The target is bacterial integration host factor subunit alpha: MTLTKADLIESIYNQVGFSRSTSARMVETVLEIVKNKLESGEEVLISGFGKFSPRNKEQRRGRNPATGESLTLKERRIITFKCSSVLKKKINRD

The starting design is a 64-residue minibinder: SAMAFLLATMDALAEGPISKSDARKLWSVTQEPMREAKRIGTREARRALRSLTRIDRKLKRKLQ

Structure prediction before any mutation:
Amino acid sequence: MTLTKADLIESIYNQVGFSRSTSARMVETVLEIVKNKLESGEEVLISGFGKFSPRNKEQRRGRNPATGESLTLKERRIITFKCSSVLKKKINRD
Amino acid sequence: SAMAFLLATMDALAEGPISKSDARKLWSVTQEPMREAKRIGTREARRALRSLTRIDRKLKRKLQ
């Protein structure tokens, strides 16, 4: 199941009653700021949900598949998610 | 809920380190929802309003 930005906006509209434009501005701004923090290497801890952590993972030498050019060793940034204990209990309880 | 998740995220951003540019952006998007929540007046809207008010205060301190 994939949640989209549109799904969040519609859910806020239905749950609280904020206009769709207000809901969209809230969702879009928040997601952009979170994205920027993760891109800069900062963690984002969301109480009751979990923690998003960027990690640099050094890549071994490879080749650009489009051109065949040899690539120098470079770092890649990946994002890891660590689920909170509260959320883990809810997911794992039958 | 989606609203609970969004508010928790906003609170985390307001509480932690944040650039003044991002703090201003986040603060600006709290204003209309606070006005709408007061107008709507339901239990869910009042709950959201309390959270938004707390977030607003945190951001104002950082923007001073």
């Amino acid at each position: 199941m994939t949640l989209t930005k549109a799904d969040l906006i519609e859910s806020i509209y239905n749950q609280v009653g904020f206009s769709r434009s207000t809901s969209a501005r809230m969702v879009e701004t928040v997601l952009e700021i979170v994205k920027n923090k993760l891109e800069s290497g900062e963690e984002v801890l969301i109480s009751g949900f979990g923690k998003f952590s960027p990690r640099n993972k050094e890549q071994r030498r490879g080749r650009n598949p489009a051109t065949g050019e040899s690539l120098t060793l470079k770092e890649r940034r990946i994002i890891t998610f660590k689920c909170s204990s509260v959320l883990k209990k809810k997911i794992n309880r039958d | 809920s989606a609203m609970a998740f969004l508010l928790a995220t906003m609170d985390a951003l307001a509480e932690g380190p944040i650039s003044k540019s991002d703090a201003r952006k986040l603060w600006s998007v709290t204003q209309e929802p606070m006005r709408e929540a007061k107008r709507i007046g339901t239990r869910e809207a009042r709950r959201a309003l309390r959270s938004l008010t707390r977030i607003d205060r945190k951001l104002k301190r950082k923007l001073q």

The site is largely helical and hydrophobic. The binder's first helix lies against target residues including Ile12, Val16, Met26 and Val30, and reaches Ile46 and Phe49 in the strands. Its second helix runs from target Ile33 past Thr22 to the loop carrying Phe18.

All structures and outcomes here are computational predictions, not laboratory measurements. Each variant is built on and compared with the best design so far, called the reference.

## Variant 1: A12S and P33A

Binder Ala12, in helix 1, grazes target Leu45, while Pro33, in helix 2, rests against target Phe18, Thr22 and Met26. With A12S and P33A, the prediction is a better binder, which becomes the reference.

Ser12 hydrogen-bonds to the backbone of target Ser47, Ala33 keeps Phe18 and Met26, and binder Lys25 gains a salt bridge to target Glu32. The added polar bonds may help, as may removing a proline from a helix, but neither mutation is isolated.

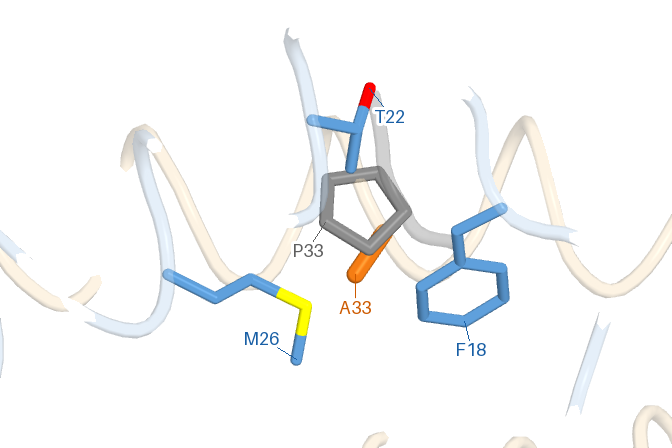
P33A beside target Phe18, Thr22 and Met26, with the old side chain gray, the new one orange and target residues blue. Here and below, any dashes link polar atoms that lie close in one sampled model; the text follows the consensus of the predictions, so the two can differ.

## Variant 2: M3E and L26N

Binder Met3 lies among target Ile12, Val16, Phe18 and Met26, and Leu26 meets target Ile33. Together, M3E and L26N weaken predicted binding and are discarded.

Asn26 still reaches Ile33, but Glu3 retains only Val16. Both put polar groups against nonpolar surface, probably shedding water without compensation.

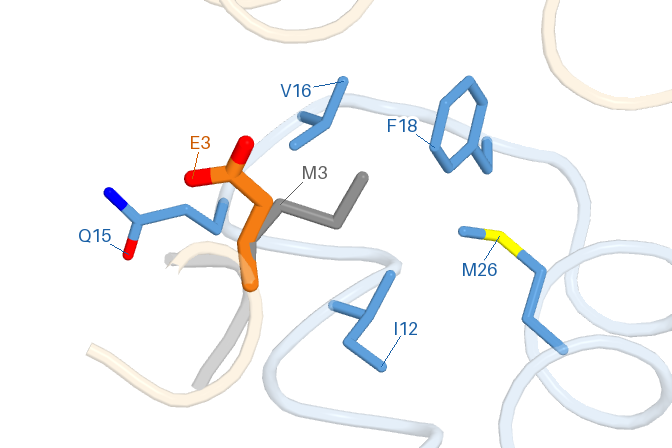
M3E with target Ile12, Val16, Phe18 and Met26.

## Variant 3: L6W and K25Q

Binder Leu6 touches target Ile12, Met26, Val27 and Val30, while Lys25 pairs with target Glu32. With L6W and K25Q on the binder, modelled binding is down, so the reference stands.

Trp6 adds target Leu8 and Leu31 and a hydrogen bond to the Met26 backbone. However, Gln25 loses the salt bridge, and binder Ala33 leaves Met26. The bulky indole may disturb the fit despite touching more.

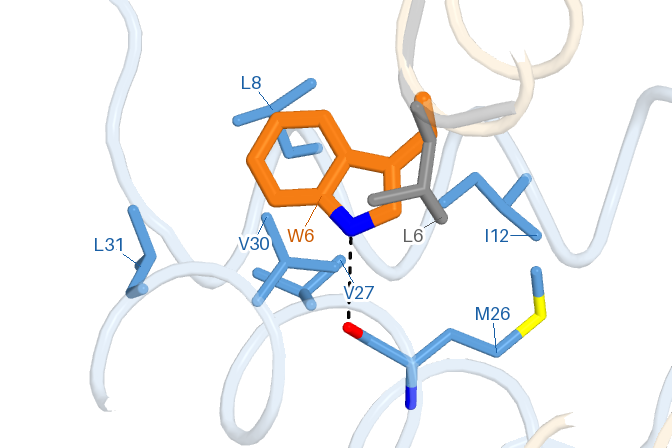
L6W among target Leu8, Ile12, Met26, Val27, Val30 and Leu31.

## Variant 4: D22W and L52F

Binder Asp22 sits against target Ile33, and Leu52, in helix 3, brushes target Phe18 and Met26. The variant carrying D22W and L52F shows a loss in computed affinity and is set aside.

Trp22 spreads over target Glu32, Ile33 and Asn36, and Phe52 settles onto Phe18 and Met26. The rings may crowd out their neighbours: binder Lys25 loses its salt bridge, Met3 loses target Met26, and Leu6 loses target Val27.

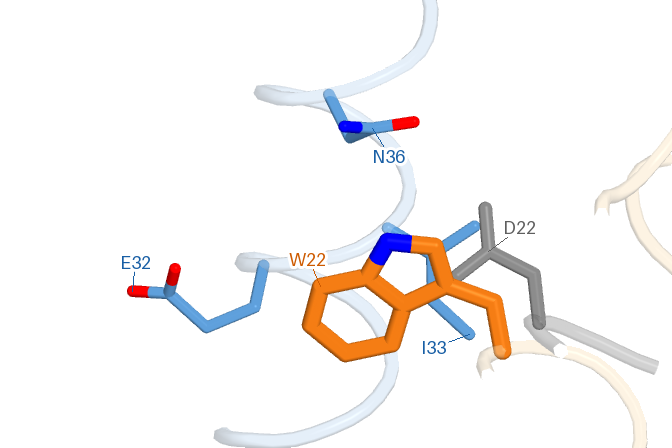
D22W beside target Glu32, Ile33 and Asn36.

## Variant 5: F5L and V29L

Binder Phe5 covers target Ile46 and Phe49, and Val29 meets target Arg25, Met26 and Thr29. In effect, F5L and V29L leave predicted binding where it is, and neither is kept.

Leu5 holds only Phe49, while Leu29 keeps valine's partners. Both positions seem to tolerate a different hydrophobic shape.

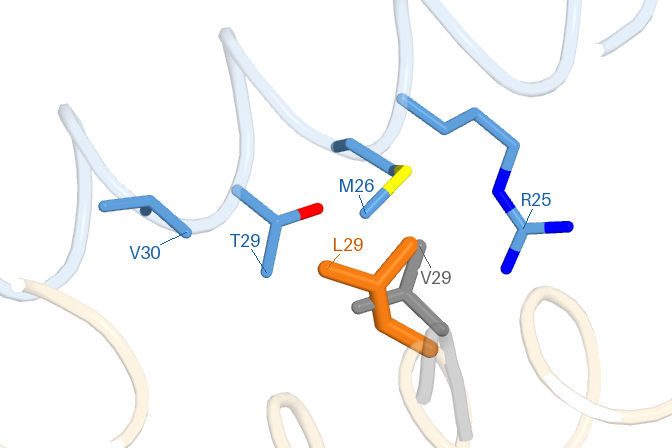
V29L with target Arg25, Met26, Thr29 and Val30.

## Variant 6: F5W and E36M

Binder Phe5 again starts on target Ile46 and Phe49. Glu36 lies against target Phe18 and hydrogen-bonds to Ser19 and Thr22. F5W with E36M is predicted to be a neutral change, and the reference stays.

Trp5 touches only Phe49. Met36 gives up the hydrogen bonds but fits against Phe18, Ser19 and Thr22, so packing may substitute for polar bonding.

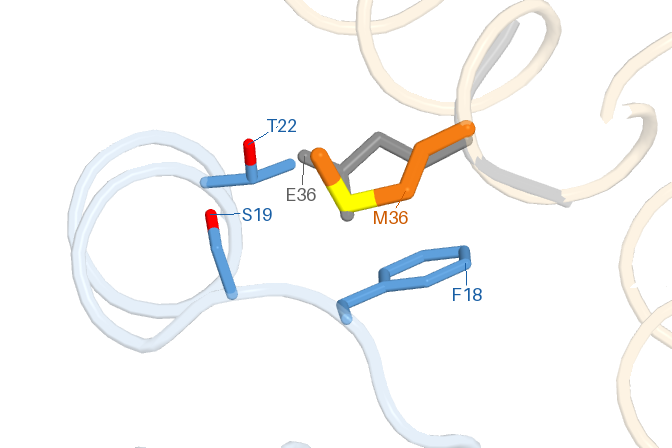
E36M beside target Phe18, Ser19 and Thr22.

## Variant 7: E36M and E44D

Here the hydrogen-bonding Glu36 changes alongside binder Glu44, which skims target Gln15 and Val16 from helix 3. E36M and E44D have no appreciable effect on modelled binding and are not retained.

Asp44 stays peripheral, and Met36 packs as before. A second neutral result supports methionine as an even exchange.

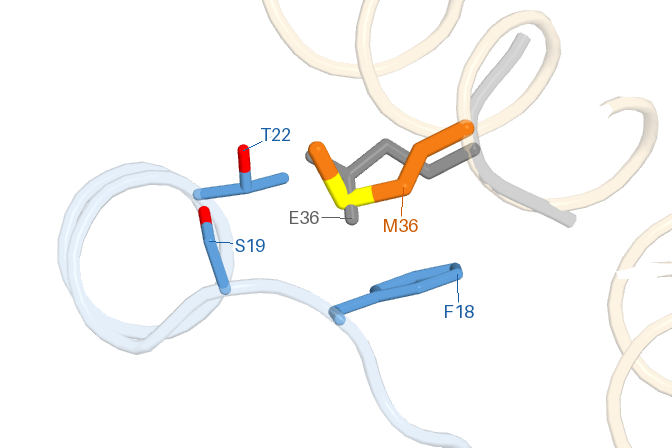
E36M in this variant, with target Phe18, Ser19 and Thr22.

## Variant 8: D22L and K25I

Binder Asp22 contacts target Ile33, a helical turn from the bridge between Lys25 and target Glu32. With D22L and K25I, computed binding is flat, leaving the reference in place.

Leu22 adds target Asn36, while Ile25 loses the bridge and scarcely reaches target Thr29. Either the bridge is worth little or the new packing offsets its loss.

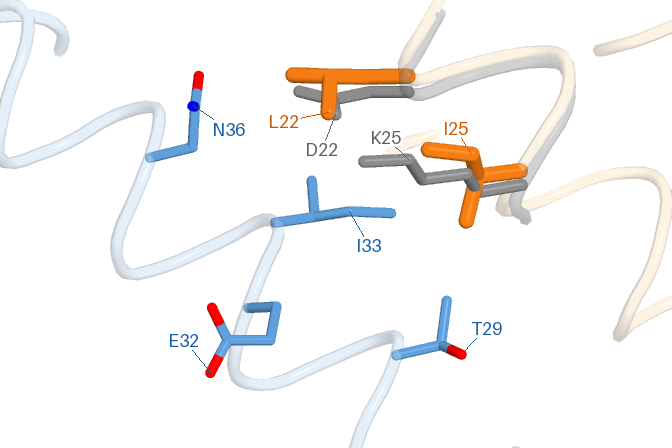
D22L and K25I near target Thr29, Glu32, Ile33 and Asn36.

## Variant 9: M3I and L6V

Binder Met3 touches target Ile12, Val16, Phe18 and Met26, with a backbone hydrogen bond to Gln15. Leu6 meets target Ile12, Met26, Val27 and Val30. Assessed against the target, M3I with L6V brings a gain in predicted affinity, and both join the reference.

Ile3 keeps Ile12 and Val16, Val6 keeps Ile12 and Met26, and binder Ala2 now reaches target Leu8. The mutated residues touch less, so contacts alone do not explain the gain. Compact side chains may let helix 1 seat better.

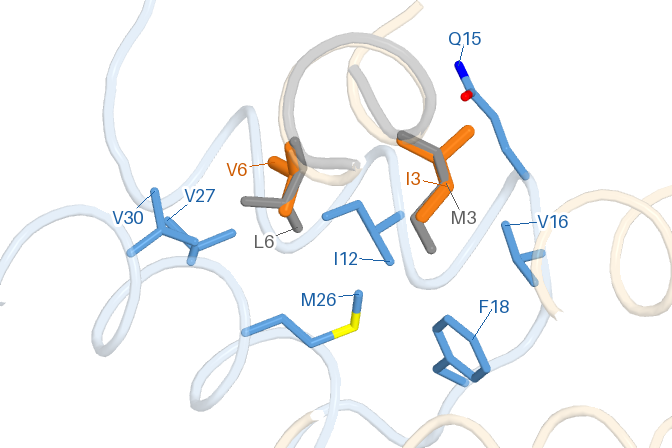
M3I and L6V facing target Ile12, Gln15, Val16, Phe18, Met26, Val27 and Val30.

## Variant 10: I3W and K25S

Binder Ile3 rests on target Ile12 and Val16, and Lys25 pairs with target Glu32. On balance, I3W and K25S push expected binding neither way, and both are dropped.

Trp3 extends to target Phe18 and Met26, while binder Val6 loses Met26 and Ser25 forms no salt bridge. Gains and losses may cancel, but position 3 appears to have room for a large hydrophobic group.

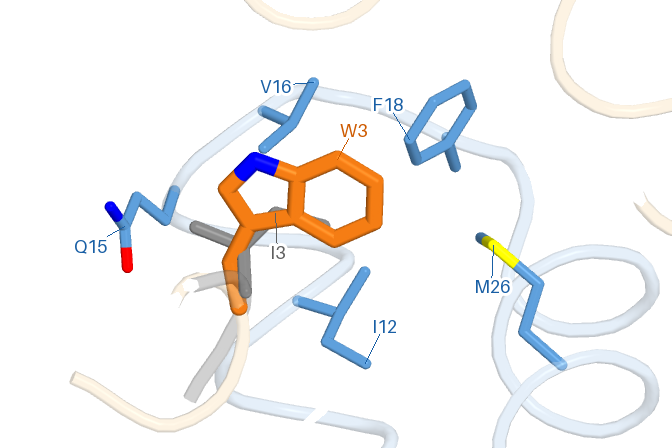
I3W with target Ile12, Val16, Phe18 and Met26.

## Variant 11: L26M and I40L

Binder Leu26 leans on target Ile33, and Ile40 on target Gly17 and Phe18. The prediction for L26M with I40L is a neutral change, so the reference holds.

Both new side chains keep the same partners, as suits conservative hydrophobic exchanges, although binder Ala2 loses target Leu8.

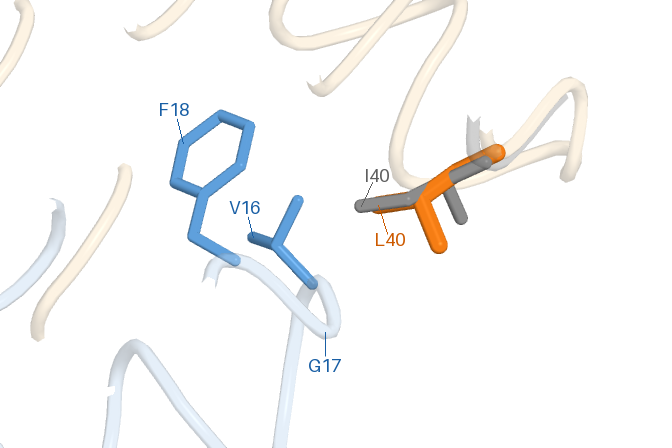
I40L beside target Val16, Gly17 and Phe18.

## Variant 12: A33S and A48K

Binder Ala33 meets target Phe18 and Met26, while Ala48, in helix 3, hardly reaches target Val16 and Phe18. A33S and A48K make no real difference to predicted binding and are not adopted.

Ser33 keeps only Phe18, and Lys48 lies against Val16, perhaps trading one modest contact for another.

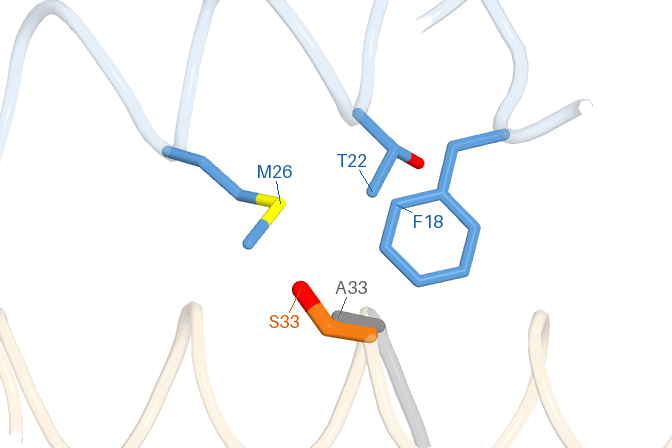
A33S near target Phe18, Thr22 and Met26.

## Variant 13: I3K and D22Q

Binder Ile3 covers target Ile12 and Val16, and Asp22 touches target Ile33. With I3K and D22Q on the binder, modelled binding falls below the reference, and the pair is rejected.

Gln22 keeps Ile33, but Lys3 loses Ile12, as Glu3 does in variant 2. This suggests that either charge suits the patch poorly, though neither is tested alone.

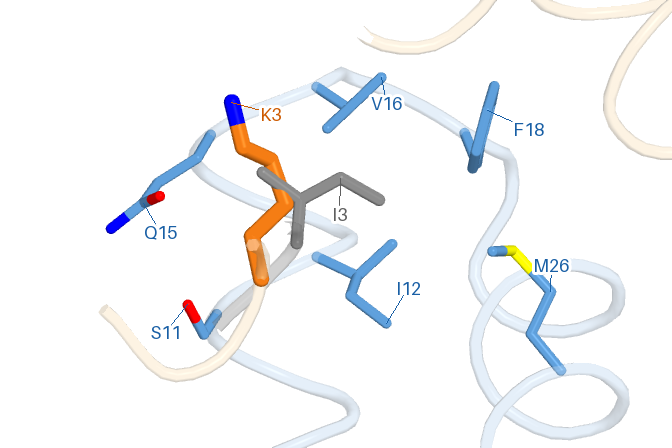
I3K with target Ile12, Val16 and their neighbours.

## Variant 14: K25R and I40S

Binder Lys25 bridges to target Glu32, and Ile40 covers target Gly17 and Phe18. The variant with K25R and I40S shows essentially no change in computed affinity and is not carried forward.

Arg25 preserves the bridge, whereas Ser40 loses both loop contacts and only grazes target Val16. That packing may be dispensable, unless arginine compensates.

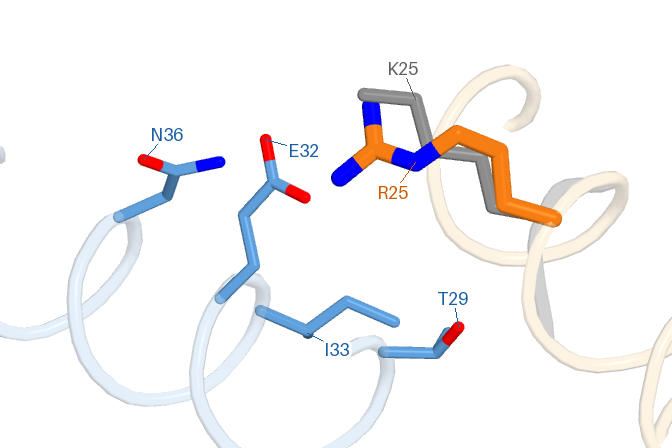
K25R near target Thr29, Glu32, Ile33 and Asn36.

## Variant 15: A2V and A8F

Binder Ala2 touches target Leu8, while binder Ala8 has no consistent partner. Together, A2V and A8F push predicted binding downward, and neither is kept.

Val2 adds target Ser11 and Ile12, and Phe8 finds no lasting contact. The contacts leave the loss unexplained, though valine's poorer helix propensity or an exposed aromatic ring could contribute.

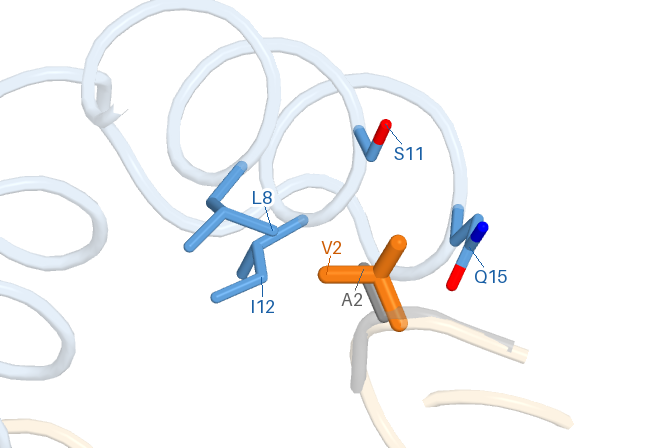
A2V beside target Leu8, Ser11, Ile12 and Gln15.

## Variant 16: S12L and E36Y

Binder Ser12 hydrogen-bonds to the backbone of target Ser47, and Glu36 to target Ser19 and Thr22. With S12L and E36Y, the prediction is a far worse binder, and the reference remains.

Leu12 lies against target Leu45 and Ile46, and Tyr36 against target Phe18, Ser19 and Thr22, but both positions lose their hydrogen bonds. Because methionine at 36 loses those bonds without evident cost, the likelier causes are the change at 12, tyrosine's rigid bulk, or both.

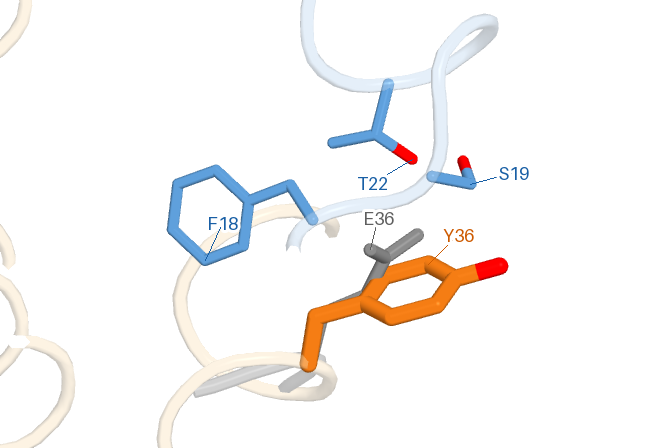
E36Y beside target Phe18, Ser19 and Thr22.

## The resulting design

The best design is variant 9, which carries M3I, L6V, A12S and P33A. It is predicted to bind far better than the start, and its interface is modelled with confidence.

Its sequence is: SAIAFVLATMDSLAEGPISKSDARKLWSVTQEAMREAKRIGTREARRALRSLTRIDRKLKRKLQ

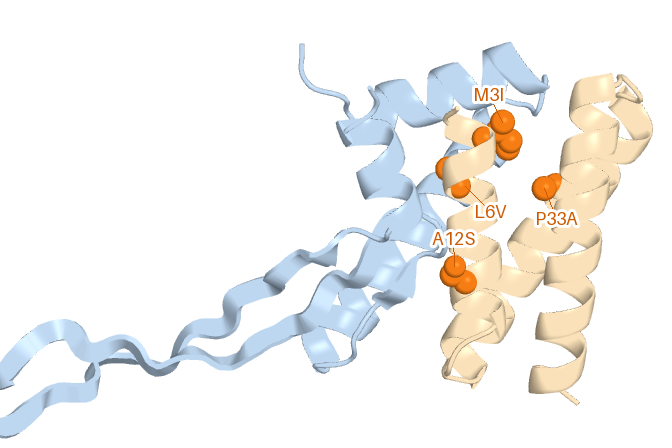
The final complex, with the target pale blue, the binder pale orange and side chains that differ from the start shown as orange spheres.

In helix 1, the predictions favor compact hydrophobic side chains, Ile3 and Val6, against target Ile12, Val16 and Met26. Binder Phe5, Thr9, Met10 and Leu13 extend this surface across target Val30, Ile33, Ile46 and Phe49. At position 12 they favor a small residue able to hydrogen-bond to the backbone of target Ser47.

In helix 2, they favor nonpolar residues at 26 and 29, against target Ile33 and Met26 respectively, and a small residue at 33 against target Phe18. Glutamate or methionine serves at 36, beside target Ser19 and Thr22. Binder positions 25 and 40 appear more forgiving.

Since every variant pairs two mutations, the warnings are inferences. The predictions argue against charge at binder position 3, tryptophan at 6, and larger side chains together at 22 and 52, at 2 and 8, or especially at 12 and 36. On this target they favor side chains that fit the available space over those that simply touch more of it.